User: The target is a divalent cation tolerance protein from Actinomycetes.

Target sequence: MTHVVVITTTATADAAADLGRAAVTRGLAACAQLVGPIRSIYRWEGAVQDDTEHQCWLKTTLEQVEPLTAFITEHHDYDVPEVIALPVVGGSPAYLDWVSAAVR

Starting nanobody, numbered sequentially: QVQLQESGGGLVQPGGSLRLSCAASGLSIEYSRMSWYRQAPGKERELVATTRGGTGITQYADSVKGRFTISRDNAKNTVSLQMNSLKPEDTAVYYCNLLFRFRPGEREYWGQGTQVTVSS

In silico complex, binder last:
């Protein structure tokens, strides 16, 4: 069983919380952890931006990445949202077993 | 420069149909939220229909569900509103709207509107 952290970034803390709550409620993720505020530095329309954003970190399994990405994209306020998956290369076995049991 | 140009408005009898079109220039609509709004004299502007870029998900105001259909043609950079079973209550100026949110960045554009009149 491959475990994954899916990260999405939002403009507000409330948006991150709403996505995380919905993902956990639907069994798409075992846990949603809200991270922020963060500063995002990026190029937009020819200029470097420096904005405040927020993240939702979702603990899940590889099998859930596709449906979770589709869900986040559908409900995200951004039209091209950051939704990325990072592999969990190891961890405490009881915690990882719980993640597997908590998702659909 | 980004411009939205509506067309297809006119006078139609109750029960009739019209097809509105909105041509965008200066910006691709592929990932943008394209919407139709309408405003009757003396009333607030209201959302009629929306189509999201990428996903293609559509949403409609309750008053038009089942009668109106929004569609997009990304290759022609246009969005359309097919309006069937028109009622006098649908009489309004219809506006095309483009909204694009990339991270906190946001751009919004409005067309000049096209008049739809439904009367005997």
């Amino acid at each position: 069983m491959t475990h994954v952290v899916v990260i999405t970034t939002t403009a507000t803390a409330d948006a991150a919380a709403d996505l995380g709550r919905a993902a956990v409620t639907r069994g798409l993720a075992a846990c949603a952890q809200l991270v922020g505020p963060i500063r995002s530095i990026y190029r937009w329309e020819g200029a470097v931006q420096d904005d405040t954003e927020h993240q939702c970190w979702l603990k899940t399994t590889l099998e859930q990445v596709e449906p979770l990405t589709a869900f986040i994209t559908e409900h995200h306020d951004y039209d091209v949202p950051e939704v990325i998956a990072l592999p969990v290369v190891g961890g405490s076995p009881a915690y990882l077993d719980w993640v597997s049991a908590a998702v659909r | 420069q980004v411009q939205l140009q509506e067309s297809g408005g006119g006078l139609v009898q109750p029960g009739g149909s019209l097809r509105l079109s909105c041509a965008a220039s200066g910006l691709s609509i592929e990932y943008s939220r394209m919407s139709w709004y309408r405003q009757a004299p003396g009333k607030e502007r209201e959302l009629v229909a929306t189509t999201r870029g990428g996903t293609g998900i559509t949403q409609y105001a309750d008053s038009v569900k089942g009668r109106f259909t929004i569609s997009r043609d990304n290759a022609k950079n246009t969005v359309s509103l097919q309006m069937n079973s028109l009622k006098p209550e649908d009489t309004a100026v219809y506006y095309c709207n483009l909204l694009f949110r990339f991270r906190p960045g946001e751009r919004e554009y409005w067309g000049q509107g096209t008049q739809v009149t439904v009367s005997s």

Model: All structures and outcomes here come from computed predictions, not from measurements.

User: The first step is I57N in the nanobody's CDR2, where I57 rests against target E74. What happens?

Model: The predicted effect is negative. N57 forms a hydrogen bond with E74, but that may not repay the lost nonpolar contact. The starting sequence remains the best design so far.

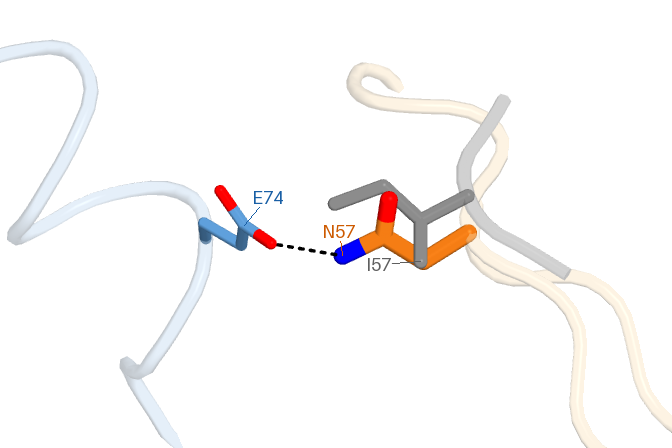
I57N beside target E74, with the old side chain gray, the new one orange and the target blue. The close-ups each come from a single predicted structure, whose polar contacts are dashed; the description keeps to bonds found in a majority of the models.

User: What about L99Y+R103L+P104E in CDR3? L99 grazes target D79. R103 lies against target Y42, E53 and Y78, with salt bridges to E53 and E82, while P104 meets target Y42, D51 and E53.

Model: This is expected to hurt badly and is dropped. The nanobody cannot be placed reliably, so its new contacts are unknown. Removing a positive charge and adding a negative one beside an acidic patch plausibly causes repulsion.

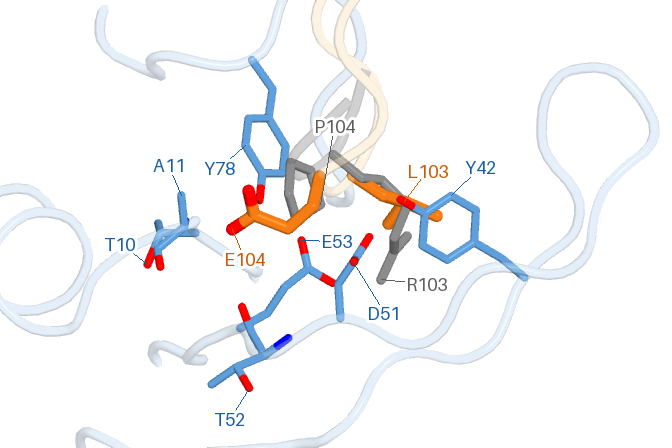
P104E and R103L near target Y42, D51, E53 and Y78.

User: And I57L+R101P+F102I+R107W? I57 touches target E74, and R101's backbone hydrogen-bonds to target D79. F102 sits against target Y42, W44 and V80, while R107 contacts target W44 and forms a salt bridge with E45.

Model: The variant is predicted to bind far worse, with no dependable binding geometry, and is discarded. Proline has no backbone NH to donate and isoleucine has no aromatic ring, so either could contribute.

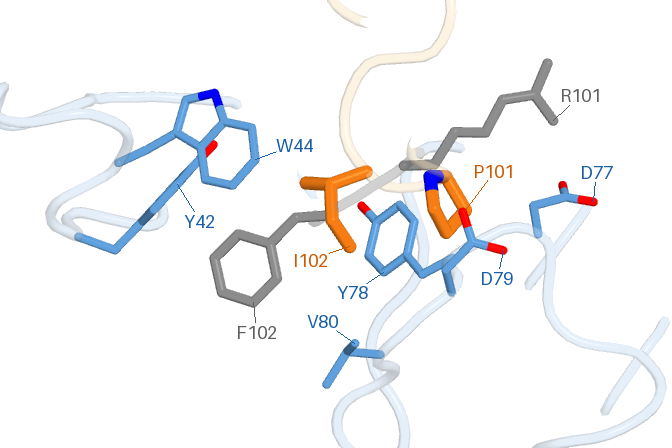
F102I and R101P, laid onto the earlier design's pose, with target Y42, W44, D79 and V80.

User: How does R52S+I57Y+R107E fare? In CDR2, R52 hydrogen-bonds to the target backbone at E74, H76 and Y78. I57 meets target E74, and R107 meets target W44 and E45.

Model: The predicted effect is strongly negative, and the complex is too uncertain to read. Serine probably cannot span arginine's backbone partners, and nanobody E107 could repel target E45. Nothing is kept.

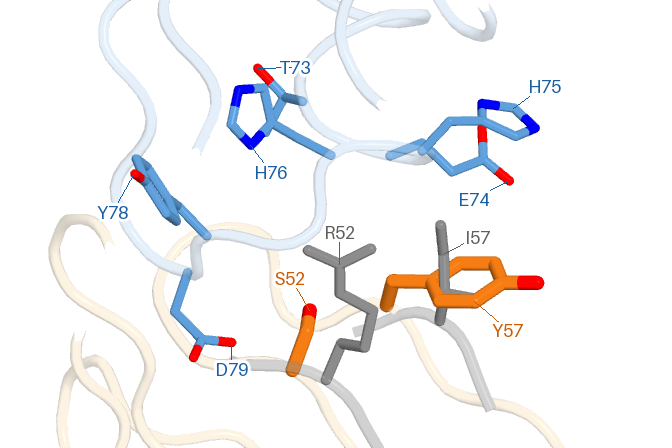
R52S and I57Y near target E74, H76 and Y78.

User: Consider Y31F+T55Y+R103Q. Y31 in CDR1 touches target V80, T55 in CDR2 brushes target T73, and R103 pairs with target E53 and E82.

Model: These mutations are expected to hurt greatly and are rejected. No trustworthy arrangement emerges. Losing R103's charge is a candidate cause, though the other changes cannot be excluded.

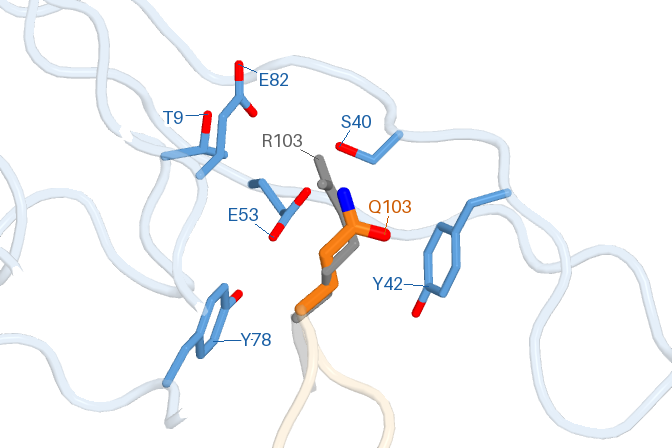
R103Q with target Y42, E53, Y78 and E82.

User: What of R33K+R101L+R103Q+R107S? R33 in CDR1 bonds to target D77's backbone and forms a salt bridge with D79. R101's backbone holds target D79, R103 pairs with target E53 and E82, and R107 with target E45.

Model: Predicted binding is much worse, with the placement unresolved, so this is dropped too. Stripping so much positive charge probably suits this acidic surface poorly.

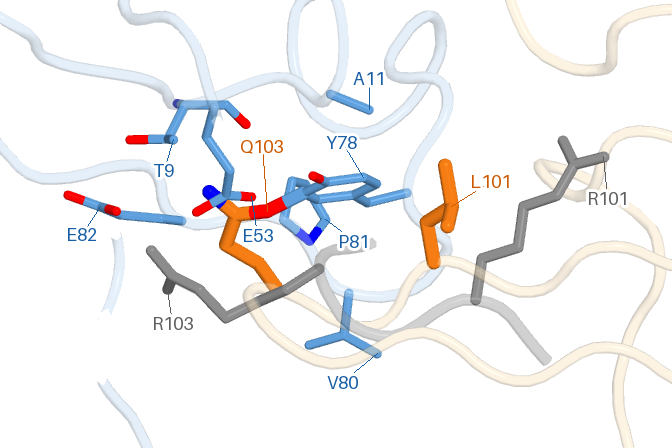
R103Q and R101L near target E53, Y78 and E82.

User: Next is R52T+I57V+F100K. R52 holds the target backbone, I57 touches target E74, and F100 in CDR3 covers target W44, D79 and V80.

Model: A large negative effect is predicted, without a credible docked position, and the set is discarded. Threonine lacks arginine's reach, and lysine may be a poor partner for target W44 and V80.

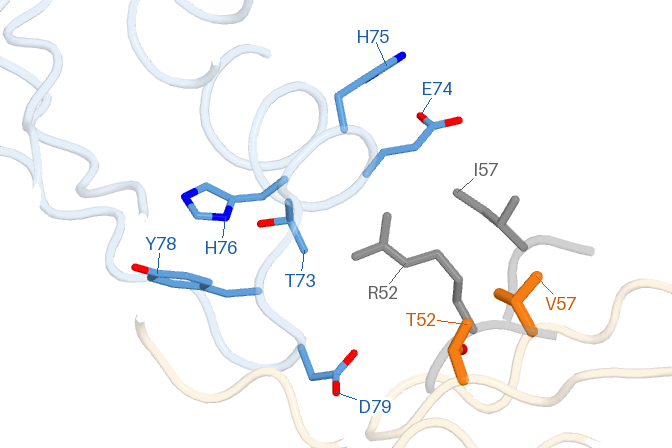
R52T and I57V near target E74, H76 and Y78.

User: What does F100Y do alone, at that same contact with target W44, D79 and V80?

Model: It is expected to hurt, and the nanobody's placement becomes uncertain. The only addition is a hydroxyl, which suggests the site dislikes extra polarity or bulk. F100 stays.

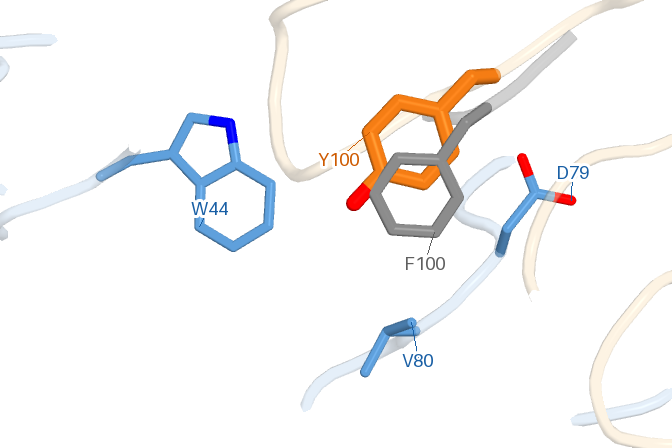
F100Y with target W44, D79 and V80.

User: And G105H? This CDR3 glycine only skims target Y42 and W44.

Model: The predicted effect is positive, making this the best design so far. H105 lies against target Y42, W44 and Q49 and hydrogen-bonds to Y42 and Q49. Its polar ring probably fills space that glycine leaves empty, suiting both the aromatic and polar neighbors.

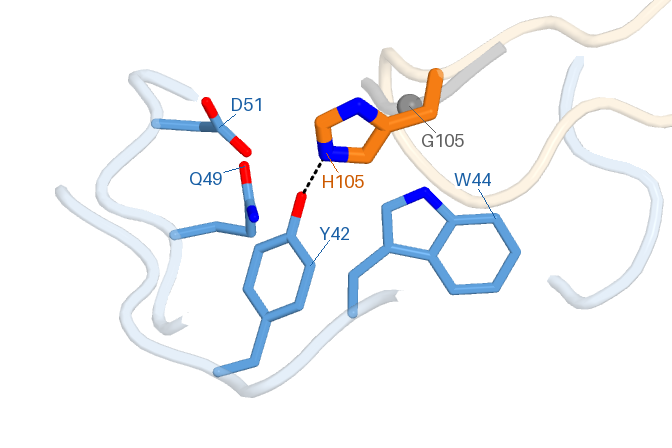
G105H with target Y42, W44 and Q49.

User: Building on that, what about R101E? R101 bonds to target D79 through its backbone.

Model: It is predicted to bind worse, so R101 stays. E101 keeps the backbone bonds and touches target Y78, while nanobody R52 loses its bond to target E74's backbone. A negative charge near target D77 and D79 is the likely problem.

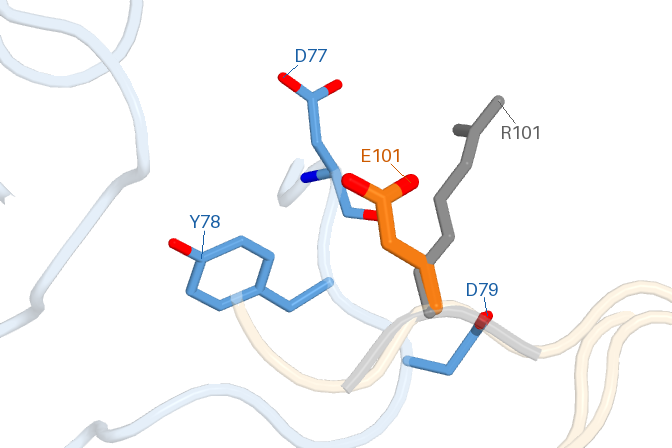
R101E with target D77, Y78 and D79.

User: How about R33T+L99F+P104V? R33 now bonds to the target backbone at H76 and D77 and pairs with D79. L99 grazes target D79, and P104 touches target D51.

Model: The predicted effect is about neutral, and the set is not adopted. T33 and F99 only brush target D79, V104 meets target A11, D51 and E53, and nanobody R101 gains contact with target D77 and Y78. These gains may offset R33's lost bonds.

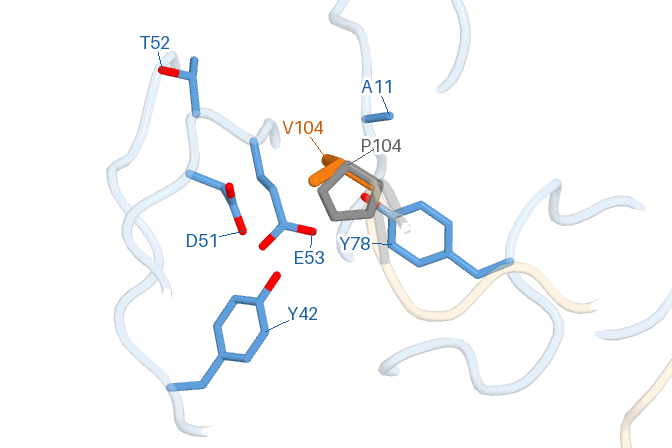
P104V near target A11, D51 and E53.

User: What happens with R33Y+L99T+R101S+H105L? R33, L99 and R101 all meet target D79, while H105 touches target Y42, W44 and Q49.

Model: This is expected to hurt severely, leaving no reliable complex, and is dropped. Leucine cannot make histidine's hydrogen bonds, and losing the arginines may weaken attraction to the acidic loop.

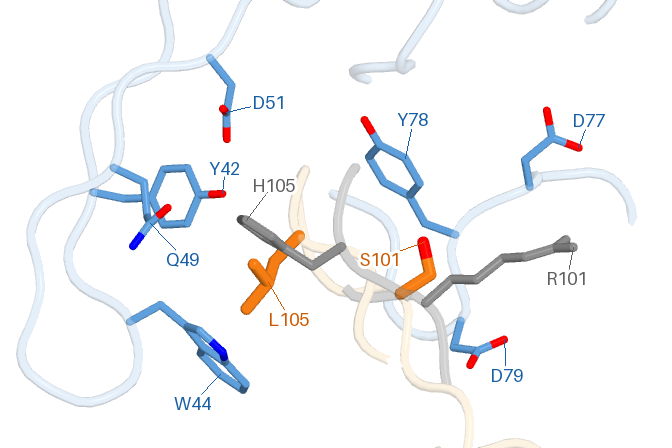
H105L and R101S near target Y42, W44, Q49 and D79.

User: And I57M+R101Y+F102Y+R107K? I57 touches target E74, R101 holds target D79, F102 contacts target Y42, W44 and V80, and R107 pairs with target E45.

Model: The predicted effect is heavily negative, so none is kept. The binding geometry is too doubtful to show which mutation is responsible.

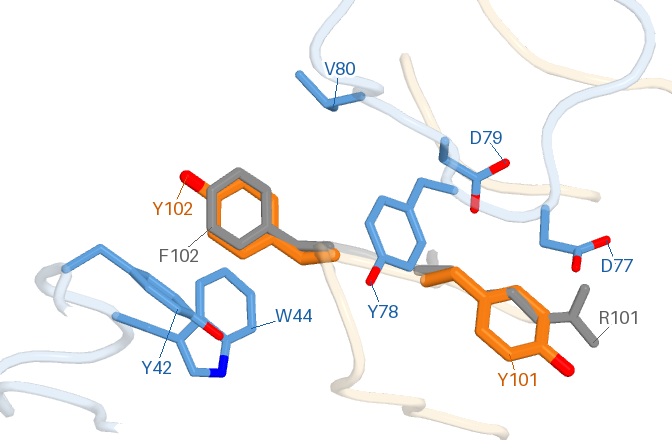
R101Y and F102Y near target Y42, W44, D79 and V80.

User: Take P104N+E106Y+R107L, all in CDR3. P104 touches target D51, E106 has no consistent partner, and R107 pairs with target E45.

Model: Together they are expected to help, giving a new best design so far. N104 lightly brushes target A11, D51, T52 and Y78, Y106 finds no regular partner, and L107 grazes target W44 and E45. Nanobody R101 gains contact with target D77 and Y78, while R103 loses its salt bridge to target E82. The contacts do not clearly explain the gain, though removing E106's negative charge might contribute.

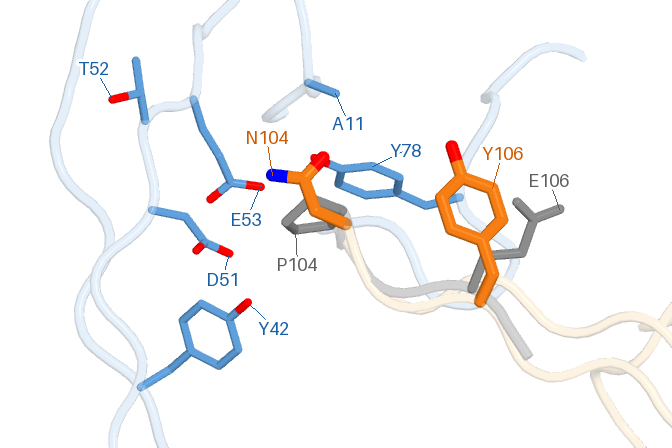
P104N and E106Y near target A11, D51, T52 and Y78.

User: What does R103Q do by itself? R103 now lies against target Y42 and Y78 and pairs with E53.

Model: The variant is predicted to bind much worse, so R103 stays. Q103 still touches both tyrosines and hydrogen-bonds to target Y42, and nanobody N104 gains a bond to target D51. Those bonds apparently cannot replace the salt bridge.

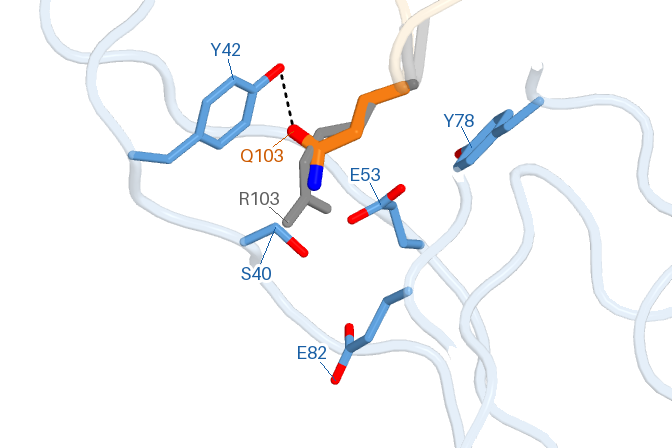
R103Q with target Y42, E53 and Y78.

User: What about G56T+I57N+T58I+L99F? In CDR2, G56 and T58 lack lasting contacts and I57 touches target E74. L99 grazes target D79.

Model: A positive effect is predicted, and this becomes the best design so far. T56 hydrogen-bonds to target E74, which N57 only brushes. I58 has no stable partner, F99 grazes target D79, and nanobody R52 gains a bond to target Y78's backbone. These new bonds may explain the gain, but no mutation can be credited individually. I57N is expected to hurt alone, so context seems to matter.

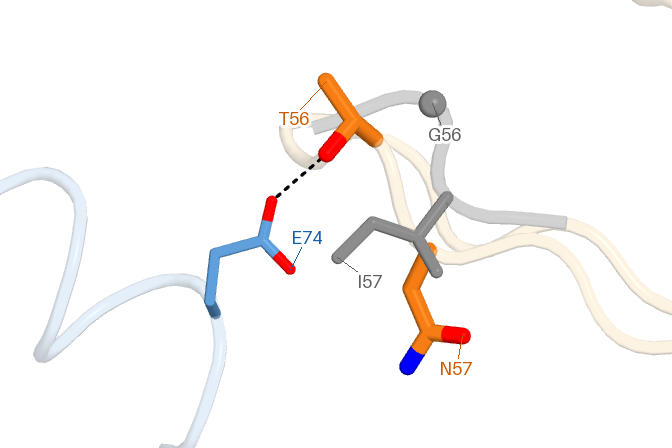
I57N and G56T beside target E74.

User: And R103Y, replacing the arginine that meets target Y42 and Y78 and pairs with E53?

Model: It is expected to hurt sharply and is rejected. Y103 touches target Y42 and E53 without a salt bridge, and nanobody F102 loses contact with target Y42. As with glutamine, the missing positive charge is the likely cause.

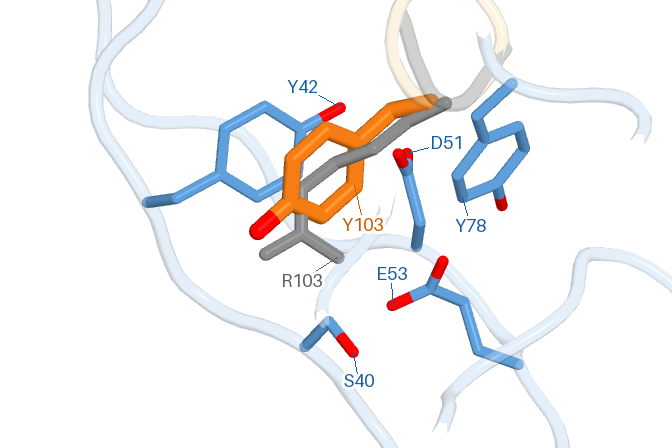
R103Y with target Y42, E53 and Y78.

User: How does G54L fare? This CDR2 glycine just brushes target T73.

Model: Predicted binding is essentially unchanged, so G54 stays. L54 rests against target T73 and V80, while the hydrogen bond to target E74 shifts from nanobody T56 to N57, which also lies closer against it. The added contact seems to bring no net benefit.

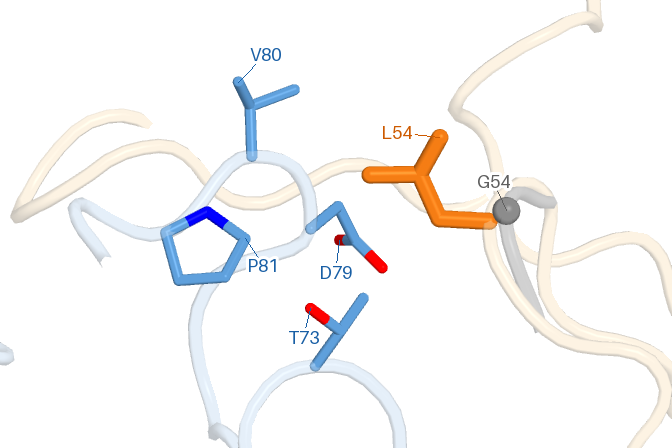
G54L near target T73 and V80.

User: What about T56S+F102Y+R103Y+N104I? T56 bonds to target E74, F102 touches target Y42, W44 and V80, R103 pairs with target E53, and N104 grazes target D51.

Model: The predicted effect is strongly negative, and the set is dropped. S56 loses target E74, Y102 keeps target Y42 and W44 but loses V80, and Y103 touches target Y42 and E53 without a salt bridge. I104 meets target D51, and nanobody L107 gains contact with target W44. R103Y is very unfavorable alone and could account for much of this.

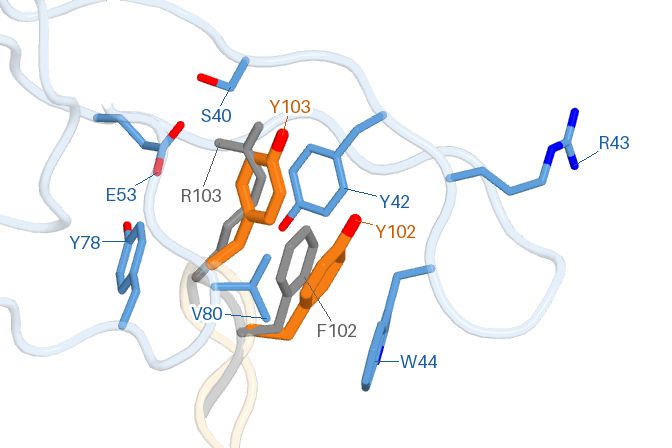
R103Y and F102Y near target Y42, W44, E53 and V80.

User: Which design is best overall?

Model: The one carrying G56T+I57N+T58I+L99F+P104N+G105H+E106Y+R107L. It is predicted to bind far better than the start, with a confidently modelled interface.

Its sequence: QVQLQESGGGLVQPGGSLRLSCAASGLSIEYSRMSWYRQAPGKERELVATTRGGTTNIQYADSVKGRFTISRDNAKNTVSLQMNSLKPEDTAVYYCNLFFRFRNHYLEYWGQGTQVTVSS

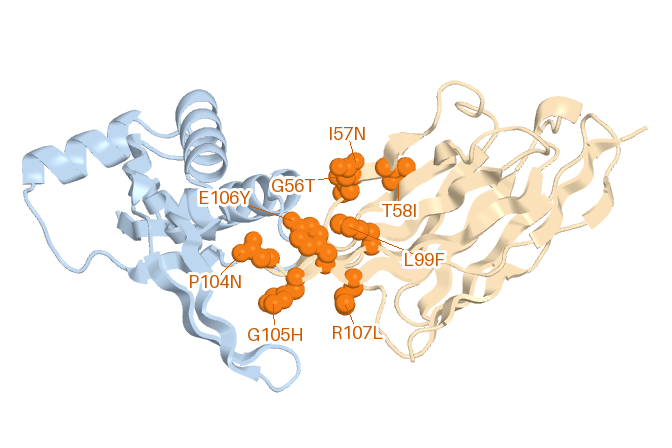
The final complex, with the target pale blue, the nanobody pale orange and side chains that differ from the start as orange spheres.

User: What does this target want from a binder?

Model: The predictions favor positive charge facing its acidic residues and rings against its aromatic patch. The clearest case is nanobody R103, which pairs with target E53 beside Y42 and Y78. Nanobody R101 holds target D79 through its backbone and lies against D77 and Y78. Nanobody R33 and R52 also pair with target D79 and bond to the nearby backbone, though neither is tested alone and R33 can be replaced in one combination without net loss.

Among the rings, nanobody Y31, F100 and F102 surround target V80, with F102 also meeting Y42 and W44. Histidine at 105 is favored over glycine, adding contact with target Y42, W44 and Q49. At the target helix, nanobody T55 rests against T73 and E74 and T56 bonds to E74, although their individual value is uncertain.

The predictions argue against neutral replacements for nanobody R103, an acidic side chain at 101 and an added hydroxyl on F100.